Substitutions in a nanobody against an ArsR-type protein

An arginine reaches out from a strand of the target and meets a pair of aspartates on the binder. The target is an HTH arsR-type domain-containing protein from Lachnospiraceae, and the binder is a 121-residue nanobody.

Target sequence: MDDKAMLNQFAACRKLLSALGDETRQMIITVLASADCKEGMRVGEITERTHLSRPAVSHHLKILLDTEVIGLRRQATMNFYYLELGGAWGELVTLVNHIEELRKICECEEE

Starting nanobody: EVQLVESGGGTVQPGGSLRLSCEVSGTGFSILLMGWDRQAPGKQRELVATITSSGRTDYADSVKGRFAISRDKDKNTVYLEMNNLKPEDTAVYYCDVTYLPSGTGDERQSWGQGTQVTVSS

Computed backbone of the complex, before any changes:
């Protein structure tokens, strides 16, 4: 395995990993995952389902938006937040698969 | 308080190009989404293009491939490059911004006074 390849995979995931490392953002992501991925959810409903204050929800939604974990779609005067399931998540799957290959190699050597 | 100033409208022949710009000014807010709407005479206002604070773009089907939205992060300025213009693109174009005022959880929207784009032969 190439040391530079794994380091590049970590770098590609850095924003996503930083965004995921917060309990409040994990709660918001979980709530958004329960919604129709194309429809999304407005801030009021996210606030209601997470039982967090509205300023706290909006603060973390801004972070999730800036790190591309979520997207924002406007329909008339309504703003819908949704999980952005392309981009960064694909990079995470690549990293996890690489780590899984290392695990398989190490298990074989233990025998 | 958010202030929006559009510019770049005008009259062009079919097939021509225009570049609209919108400068968003003020303090005490974070921008979530910027975009352009348009309203042709006798029609309802329609969304043309949006760009998120992270740079993700979205377009109305009628303008895909012809229009490109972009932003200048340093100036809080959004642009709409309009190419291969058609008579049906004739409308007043409005810059819009969705923003979050400091210390609140209330998303807000503002848009400008509009700039006229006319495509005529």
């Amino acid at each position: 395995m190439d040391d530079k390849a794994m380091l590049n995979q970590f770098a590609a995931c850095r924003k996503l990993l930083s965004a995921l490392g917060d309990e409040t953002r994990q709660m918001i992501i979980t709530v958004l995952a329960s919604a129709d991925c194309k429809e999304g959810m407005r801030v009021g409903e996210i606030t209601e389902r997470t039982h967090l204050s509205r300023p706290a929800v909006s603060h973390h939604l801004k972070i999730l938006l800036d790190t591309e974990v979520i997207g924002l779609r406007r329909q008339a005067t309504m703003n819908f937040y949704y999980l952005e399931l392309g981009g960064a998540w694909g990079e995470l799957v690549t990293l996890v698969n690489h780590i899984e290959e290392l695990r398989k190699i190490c298990e074989c050597e233990e025998e | 308080e958010v202030q929006l100033v559009e510019s770049g409208g005008g009259t062009v022949q079919p097939g021509g190009s225009l570049r609209l710009s919108c400068e968003v000014s003020g303090t005490g807010f974070s921008i979530l989404l910027m975009g352009w709407d348009r309203q042709a005479p006798g029609k309802q206002r329609e969304l043309v293009a949006t760009i998120t604070s992270s740079g993700r773009t979205d377009y109305a089907d009628s303008v895909k491939g012809r229009f490109a939205i972009s932003r200048d992060k340093d100036k809080n300025t959004v642009y709409l490059e309009m190419n291969n213009l058609k008579p049906e693109d004739t409308a007043v174009y409005y810059c819009d911004v969705t923003y979050l005022p400091s210390g609140t959880g209330d998303e807000r929207q503002s848009w400008g006074q509009g700039t006229q784009v006319t495509v005529s032969s």

Every structure and outcome here reflects a computed view of the interface, not a laboratory measurement. Numbering runs sequentially along each chain, with no antibody scheme. Each trial starts from the baseline, the best design so far, and is compared with it. The residues being replaced are always the binder's, and their partners the target's.

Q: Ser53 in CDR2 hydrogen-bonds to the target's Asp66, and Asp106 in CDR3 forms a salt bridge with its Arg54. Assume S53R and D106P are introduced. Is binding predicted to drop?

A: Yes, it is predicted to drop sharply, and the baseline stays. No reliable pose emerges. Arginine may be too long for the serine's place, or proline may distort CDR3, but we cannot separate the two.

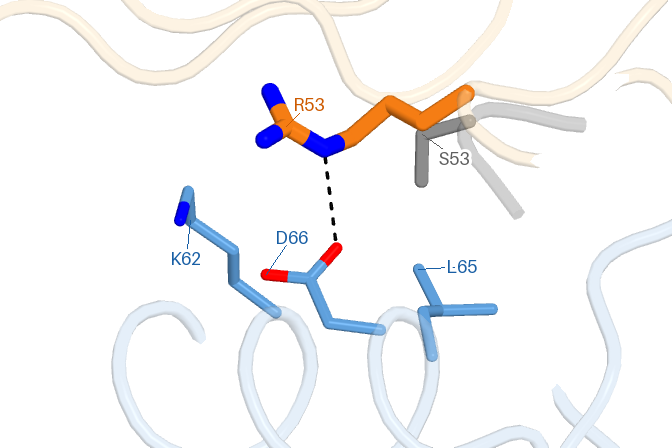
S53R beside target Lys62, Leu65 and Asp66, with the old side chain gray, the new one orange and target residues blue. The close-ups each come from a single predicted structure, whose polar contacts are dashed; the discussion ignores those that don't recur across predictions.

Q: Leu33 in CDR1 grazes the target's Leu72 and Arg74, while the backbone of Gly105 in CDR3 hydrogen-bonds to Arg54 and Ser58. What is the expected outcome of L33N with G105F?

A: Probably much diminished binding, so neither is kept. The model cannot place this variant with confidence. A polar amide may suit Leu72 poorly, and a large ring may crowd the close approach that glycine allows.

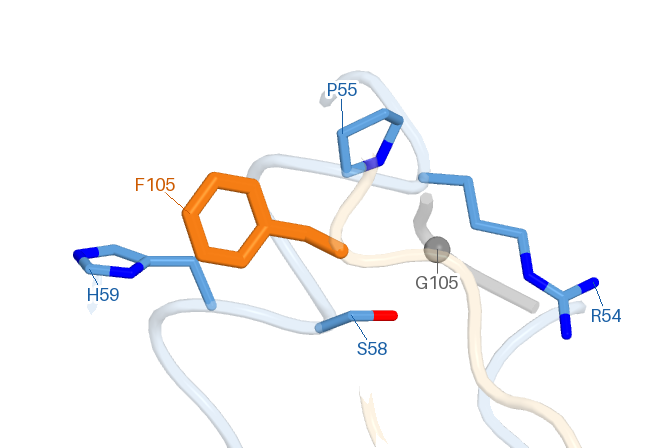
G105F with target Arg54, Pro55, Ser58 and His59.

Q: In CDR3, Thr98 lightly brushes the target's Arg74 and Asn79, and Gln109 rests against Arg74. Is predicted binding enhanced by T98V with Q109N?

A: Yes, enhanced, and this becomes the baseline. Val98 packs against Asn79, while Asn109 lies against Thr77 and hydrogen-bonds to Asn79. The binder's Leu33 and Trp111 settle onto Leu72 and Thr77 respectively, though its Gly105 loses the bond to Arg54. The shorter amide may fit this strand and loop better, but the credit belongs to the pair.

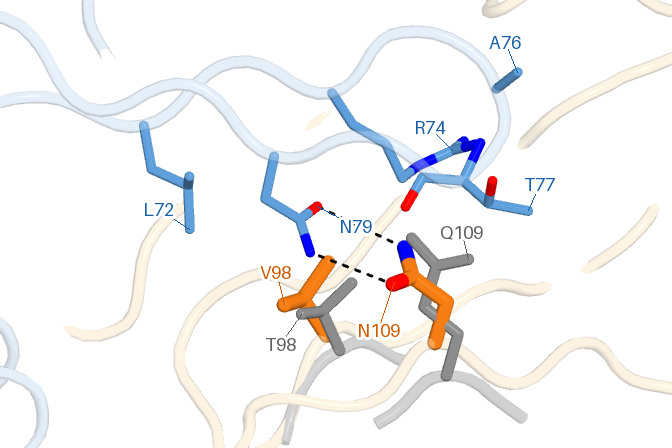
Q109N and T98V with target Arg74, Thr77 and Asn79.

Q: Leu33 now sits against Leu72, and Arg56 in CDR2 lies along the target's Glu84, forming a salt bridge. What is the predicted effect of L33I with R56Y on binding, in brief?

A: Strongly negative, and both are dropped. There is no trustworthy pose to inspect. Tyrosine cannot supply the positive charge that Glu84 pairs with, a plausible cause, although isoleucine's different branching may also matter.

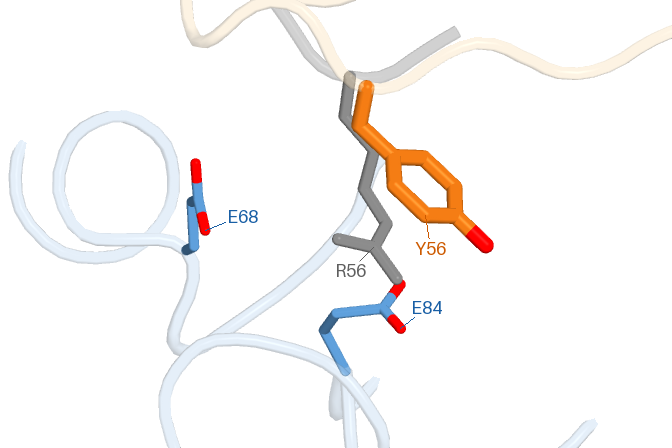
R56Y with target Glu68 and Glu84.

Q: Leu32 in CDR1 leans on Lys62 and Leu65 of a target helix, and Val98 on Asn79. Would L32M with V98T be predicted to bind more weakly than the baseline, or more strongly?

A: Probably neither, and the baseline stands. Met32 additionally reaches Leu61 and Tyr81, and Thr98 hydrogen-bonds to Arg74 and Asn79. Elsewhere, the binder's Ile31 and Leu100 pick up Lys62 as its Ser30 lets go, and its Gly105 loses the bond to Ser58. Gains and losses may cancel.

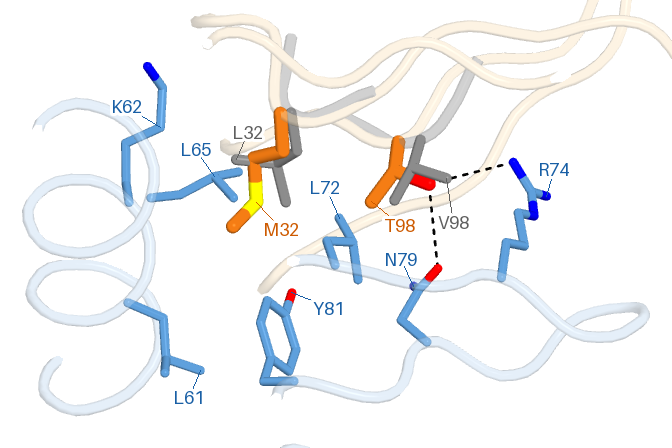
L32M and V98T with target Leu61, Lys62, Leu65, Arg74, Asn79 and Tyr81.

Q: Ser30 in CDR1 touches Lys62, and Asn109 engages Thr77 and Asn79. Do S30R and N109E affect modelled binding?

A: They seem to: it weakens greatly, with no dependable pose, and we keep neither. Arginine would bring positive charge near the target's Lys62, and glutamate is longer than asparagine and lacks its hydrogen-bond donor. Either could be responsible.

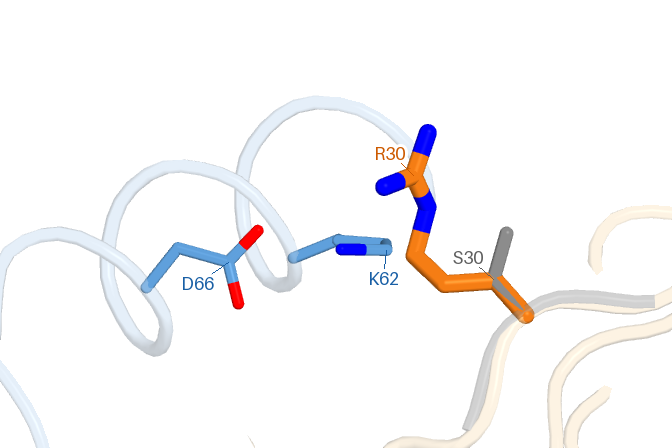
S30R laid onto the baseline's pose, with target Lys62 and Asp66.

Q: Leu33 contacts Leu72, and Asp96 in CDR3 lies against the target's Arg74 in a salt bridge. Suppose we introduce L33F and D96G. Is binding predicted to fall?

A: Yes, a long way, so the baseline holds. Phe33 touches both Leu72 and Arg74, Gly96 hardly reaches Arg74, and the binder's Trp111 shifts from Thr77 to that arginine. The likely lesson is that extra packing around a charged group does not replace its counter-charge.

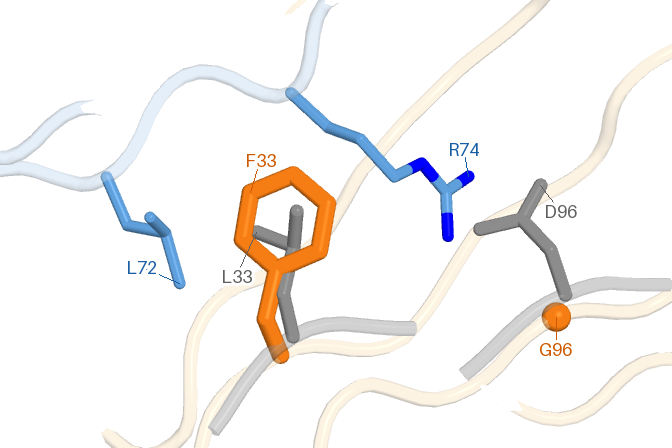
L33F and D96G with target Leu72 and Arg74.

Q: Ser30 rests on Lys62, and Val98 on Asn79. What binding outcome should we expect from S30Q with V98N?

A: Greatly diminished binding is predicted, and both are set aside. Gln30 still touches Lys62. Asn98 hydrogen-bonds to Asn79, but the binder's Asn109 loses its own bond there, so the two amides may compete for one partner. The binder's Gly105 regains its bond to Arg54 without rescuing the design.

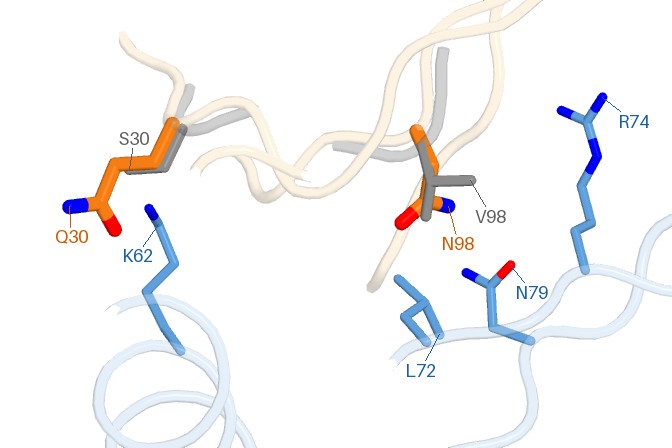
V98N and S30Q with target Lys62, Leu72, Arg74 and Asn79.

Q: Leu33 meets Leu72, and the binder's Ser54 in CDR2 sits against the target's Asp66 and Glu68. Does L33M with S54G enhance computed binding?

A: Yes, it does, and both enter the baseline. Met33 keeps the Leu72 contact, while Gly54 only skims Leu65, Asp66 and Glu68. The contacts do not readily explain the gain. Flexible methionine may fit more comfortably, or glycine may relax the CDR2 turn.

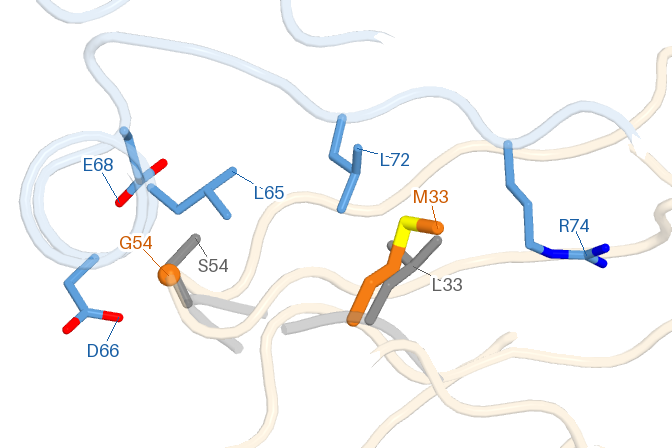
S54G and L33M with target Leu65, Asp66, Glu68 and Leu72.

Q: The binder's Asp58 in CDR2 has no lasting partner, and Leu100 in CDR3 lies on the target's Ser58. What is the predicted effect of D58N with L100I?

A: Neutral, so the baseline is unchanged. Asn58 just brushes Tyr82, Ile100 keeps the contact with Ser58, and the binder's Glu107 gains packing against Val43. One aliphatic side chain apparently does much the same job as the other.

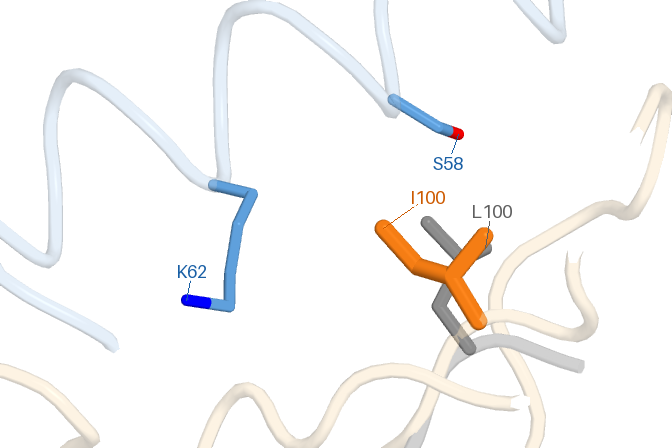
L100I with target Ser58 and Lys62.

Q: Ser53 hydrogen-bonds to Asp66, and Val98 in this baseline touches Leu72 and Asn79. Would S53H with V98S make predicted binding weaker or stronger?

A: Much weaker, most likely, and neither is retained. His53 loses the hydrogen bond and scarcely meets Lys62 or Asp66. Ser98 bonds to Arg74, while the binder's Asn109 trades its bond to Asn79 for one to the backbone of Thr77. The new polar contacts seem a poor exchange for the old bonds and valine's packing.

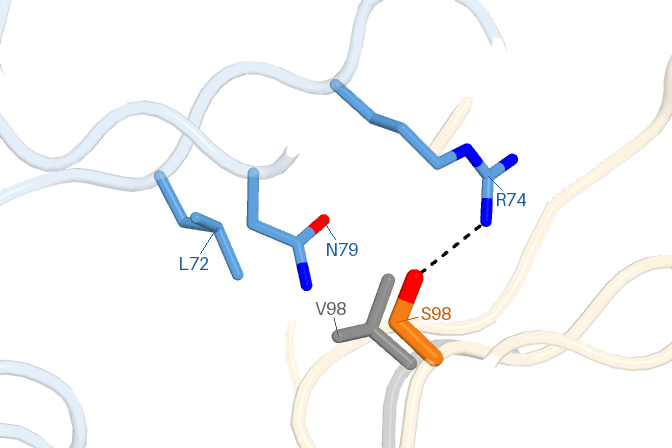
V98S with target Leu72, Arg74 and Asn79.

Q: Leu32 packs against Lys62 and Leu65, and Asp106 pairs with the charge of the target's Arg54. Do L32F and D106N alter predicted binding?

A: They do not appear to, and the baseline remains. Phe32 adds contact with Tyr81, and both Asn106 and the backbone of the binder's Gly105 hydrogen-bond to Arg54. This suggests that position 32 has room for a larger hydrophobic group, and that the charge at 106 is dispensable.

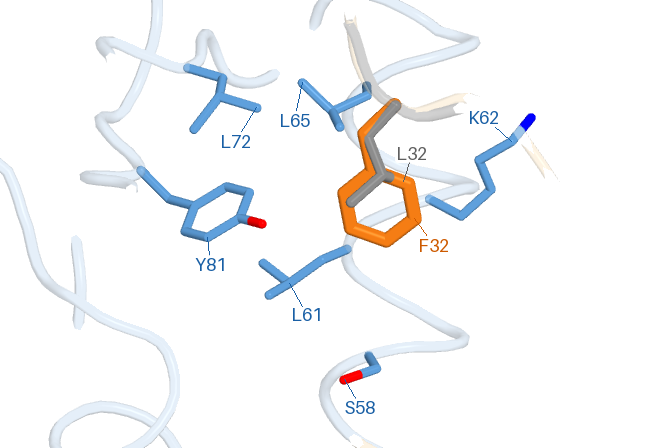
L32F with target Lys62, Leu65, Leu72 and Tyr81.

Q: Neither Asp58 nor Pro101 in CDR3 touches the target consistently. Assume D58N and P101I are introduced. Is binding predicted to drop?

A: No, it is predicted to rise, and both are carried forward. Asn58 grazes Tyr82, and Ile101 finds no stable partner. Elsewhere the binder's Leu32 gains Leu72 and Tyr81 and its Thr52 gains Leu65, while its Asp106 loses the salt bridge and its Glu107 stops packing against Tyr81. Since D58N brings no gain alongside L100I, removing the proline may be what lets the binder resettle, though P101I is not tested alone.

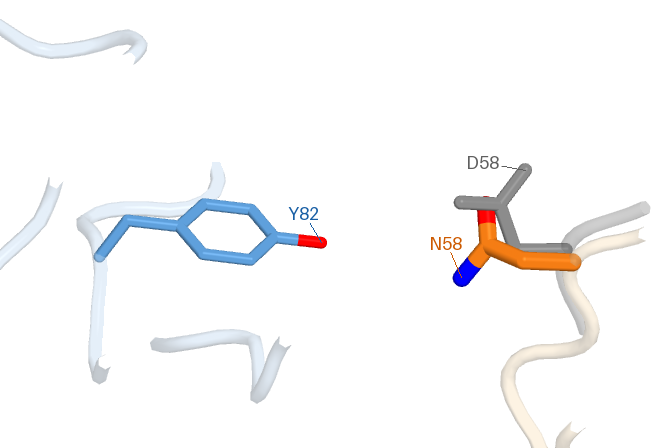
D58N with target Tyr82.

Q: Leu32 now nestles among Lys62, Leu65, Leu72 and Tyr81, and Ser53 still bonds to Asp66. What is the expected outcome of L32S with S53K?

A: Probably far poorer binding, so both are discarded. Ser32 hardly reaches the hydrophobic patch, and the binder's Thr52 loses Leu65. Lys53 forms a salt bridge with Asp66 but comes close to the target's positive Lys62. Lost packing and charge repulsion plausibly outweigh the new bridge.

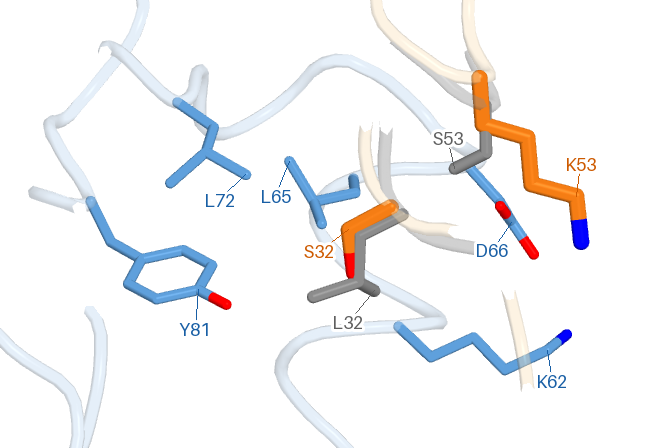
L32S and S53K with target Lys62, Leu65, Asp66, Leu72 and Tyr81.

Q: Val98 rests against Asn79, while Asn109 touches Thr77 and bonds to Asn79. Is modelled binding enhanced by V98P with N109R?

A: No, it is greatly diminished, and the baseline stays. Both new residues press against the target's Arg74, which places Arg109 beside a like charge, despite a hydrogen bond to the backbone of Ala76. The binder's Leu32 and Trp111 also lose packing. Repulsion is a likely cost, and proline may disturb the base of CDR3.

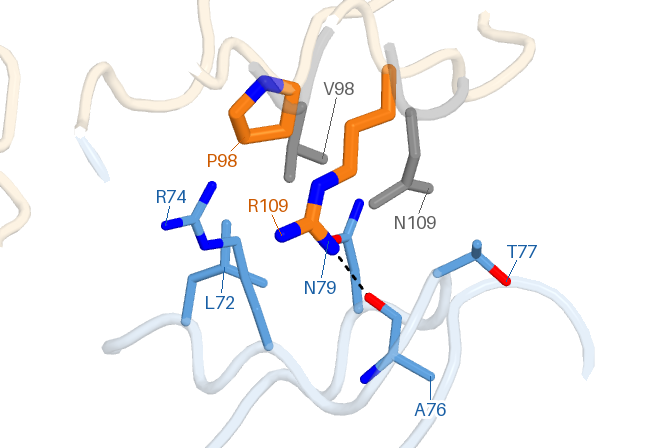
N109R and V98P with target Arg74, Ala76, Thr77 and Asn79.

Q: Leu100 lies against the target's Ser58, and the Gly105 backbone hydrogen-bonds to the same residue. What is the predicted effect of L100H with G105D?

A: Negative, and neither is kept. Both contacts with Ser58 survive, and Asp105 adds Pro55. However, the binder's Leu32 loses Leu72 and Tyr81, and its Glu107 loses Val43. Accommodating the new side chains may loosen hydrophobic packing farther away.

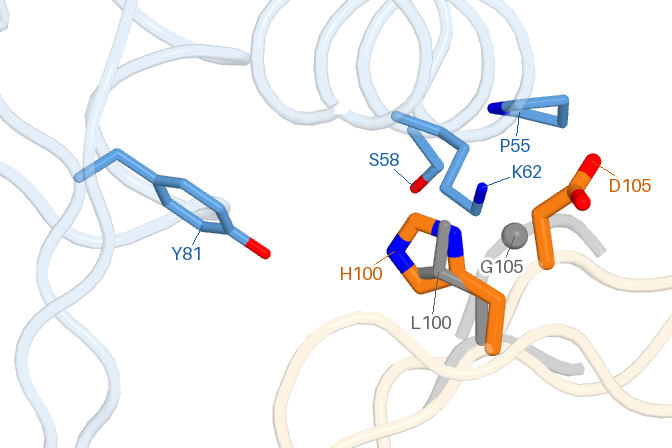
G105D and L100H with target Pro55, Ser58, Lys62 and Tyr81.

Q: Gly105 bonds through its backbone to Ser58, and Asn109 holds Thr77 and Asn79. Would G105T with N109I be expected to bind more weakly or more strongly?

A: More weakly, most likely, leaving the baseline in place. Thr105 touches Pro55, and Ile109 touches Arg74 and Thr77, but the hydrogen bonds at both positions vanish. The binder's Val98 and Trp111 also lose their packing. Nonpolar contact seems not to repay the lost bonds.

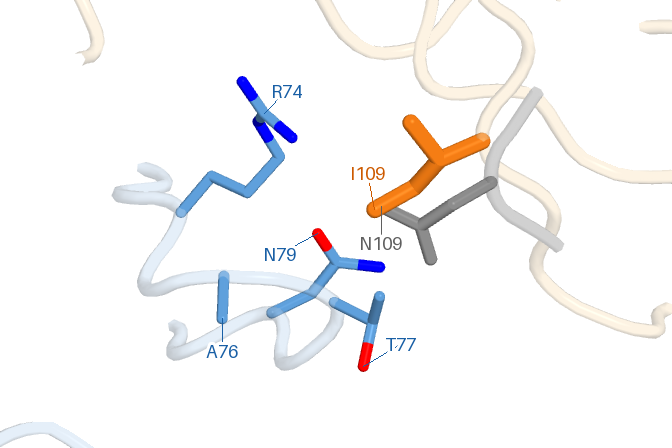
N109I with target Arg74, Ala76, Thr77 and Asn79.

Q: In CDR2, Thr52 leans on Leu65, and Gly54 skims Leu65, Asp66 and Glu68. Do T52V and G54Y affect computed binding?

A: They seem to: it weakens, and we keep neither. Tyr54 packs against Leu65 and Glu68, while Val52 makes only glancing contact with Leu65 and Leu72. The ring may displace the loop, or threonine's hydroxyl may help to shape it.

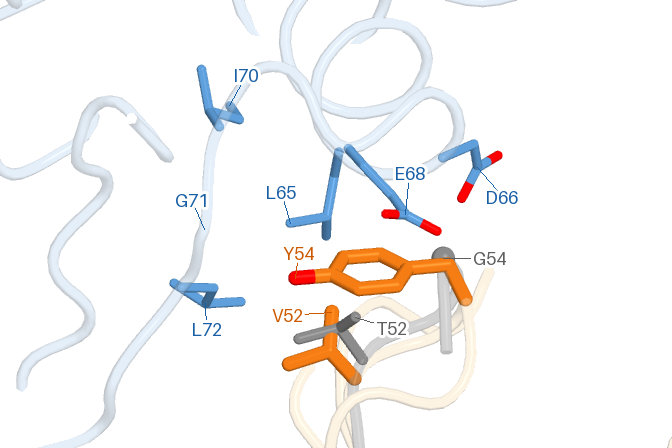
G54Y and T52V with target Leu65, Asp66, Glu68 and Leu72.

The best design overall carries L33M, S54G, D58N, T98V, P101I and Q109N. It is predicted to bind far better than the starting nanobody, and its interface is modelled with confidence.

Final sequence: EVQLVESGGGTVQPGGSLRLSCEVSGTGFSILMMGWDRQAPGKQRELVATITSGGRTNYADSVKGRFAISRDKDKNTVYLEMNNLKPEDTAVYYCDVVYLISGTGDERNSWGQGTQVTVSS

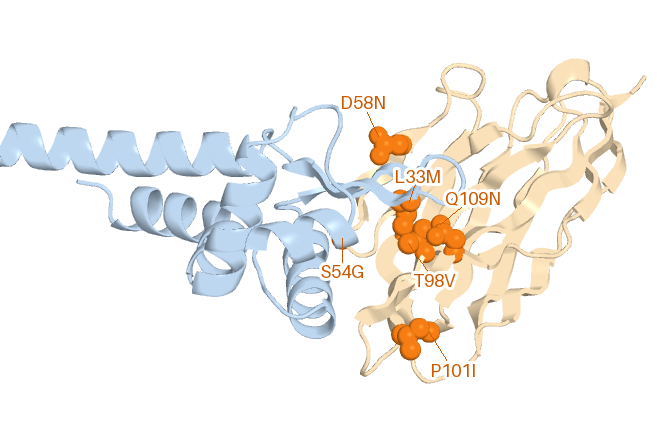
The whole final complex, with the target pale blue, the binder pale orange and side chains that differ from the start as orange spheres.

What, then, does this target want? Because substitutions come in pairs, preferences at single positions are inferences. The predictions favor acidic partners for the target's Arg74, supplied by the binder's framework Asp37 and its Asp96, and a positive partner for Glu84, supplied by Arg56. They favor a sizeable hydrophobic residue at binder position 32, facing Leu65, Leu72 and Tyr81, with methionine at 33 against Leu72.

Around the target's Asn79, they favor valine or perhaps threonine at binder position 98, hydrogen bonds from the binder's Glu107 and Asn109, and its Trp111 against nearby Thr77. Small binder residues suit the helical surfaces: Ser53 bonding to Asp66, Gly54 beside it, and Gly105 offering its backbone to Ser58. The binder's Asn58 and Ile101 are favored together despite little direct contact.

The predictions disfavor adding positive charge near the target's Lys62 or Arg74, removing the binder's Asp96, shrinking its Leu32, or putting bulk at its positions 53, 54 and 105. They also disfavor new contacts that come at the expense of the Asn109 hydrogen bond or the hydrophobic packing around Leu32.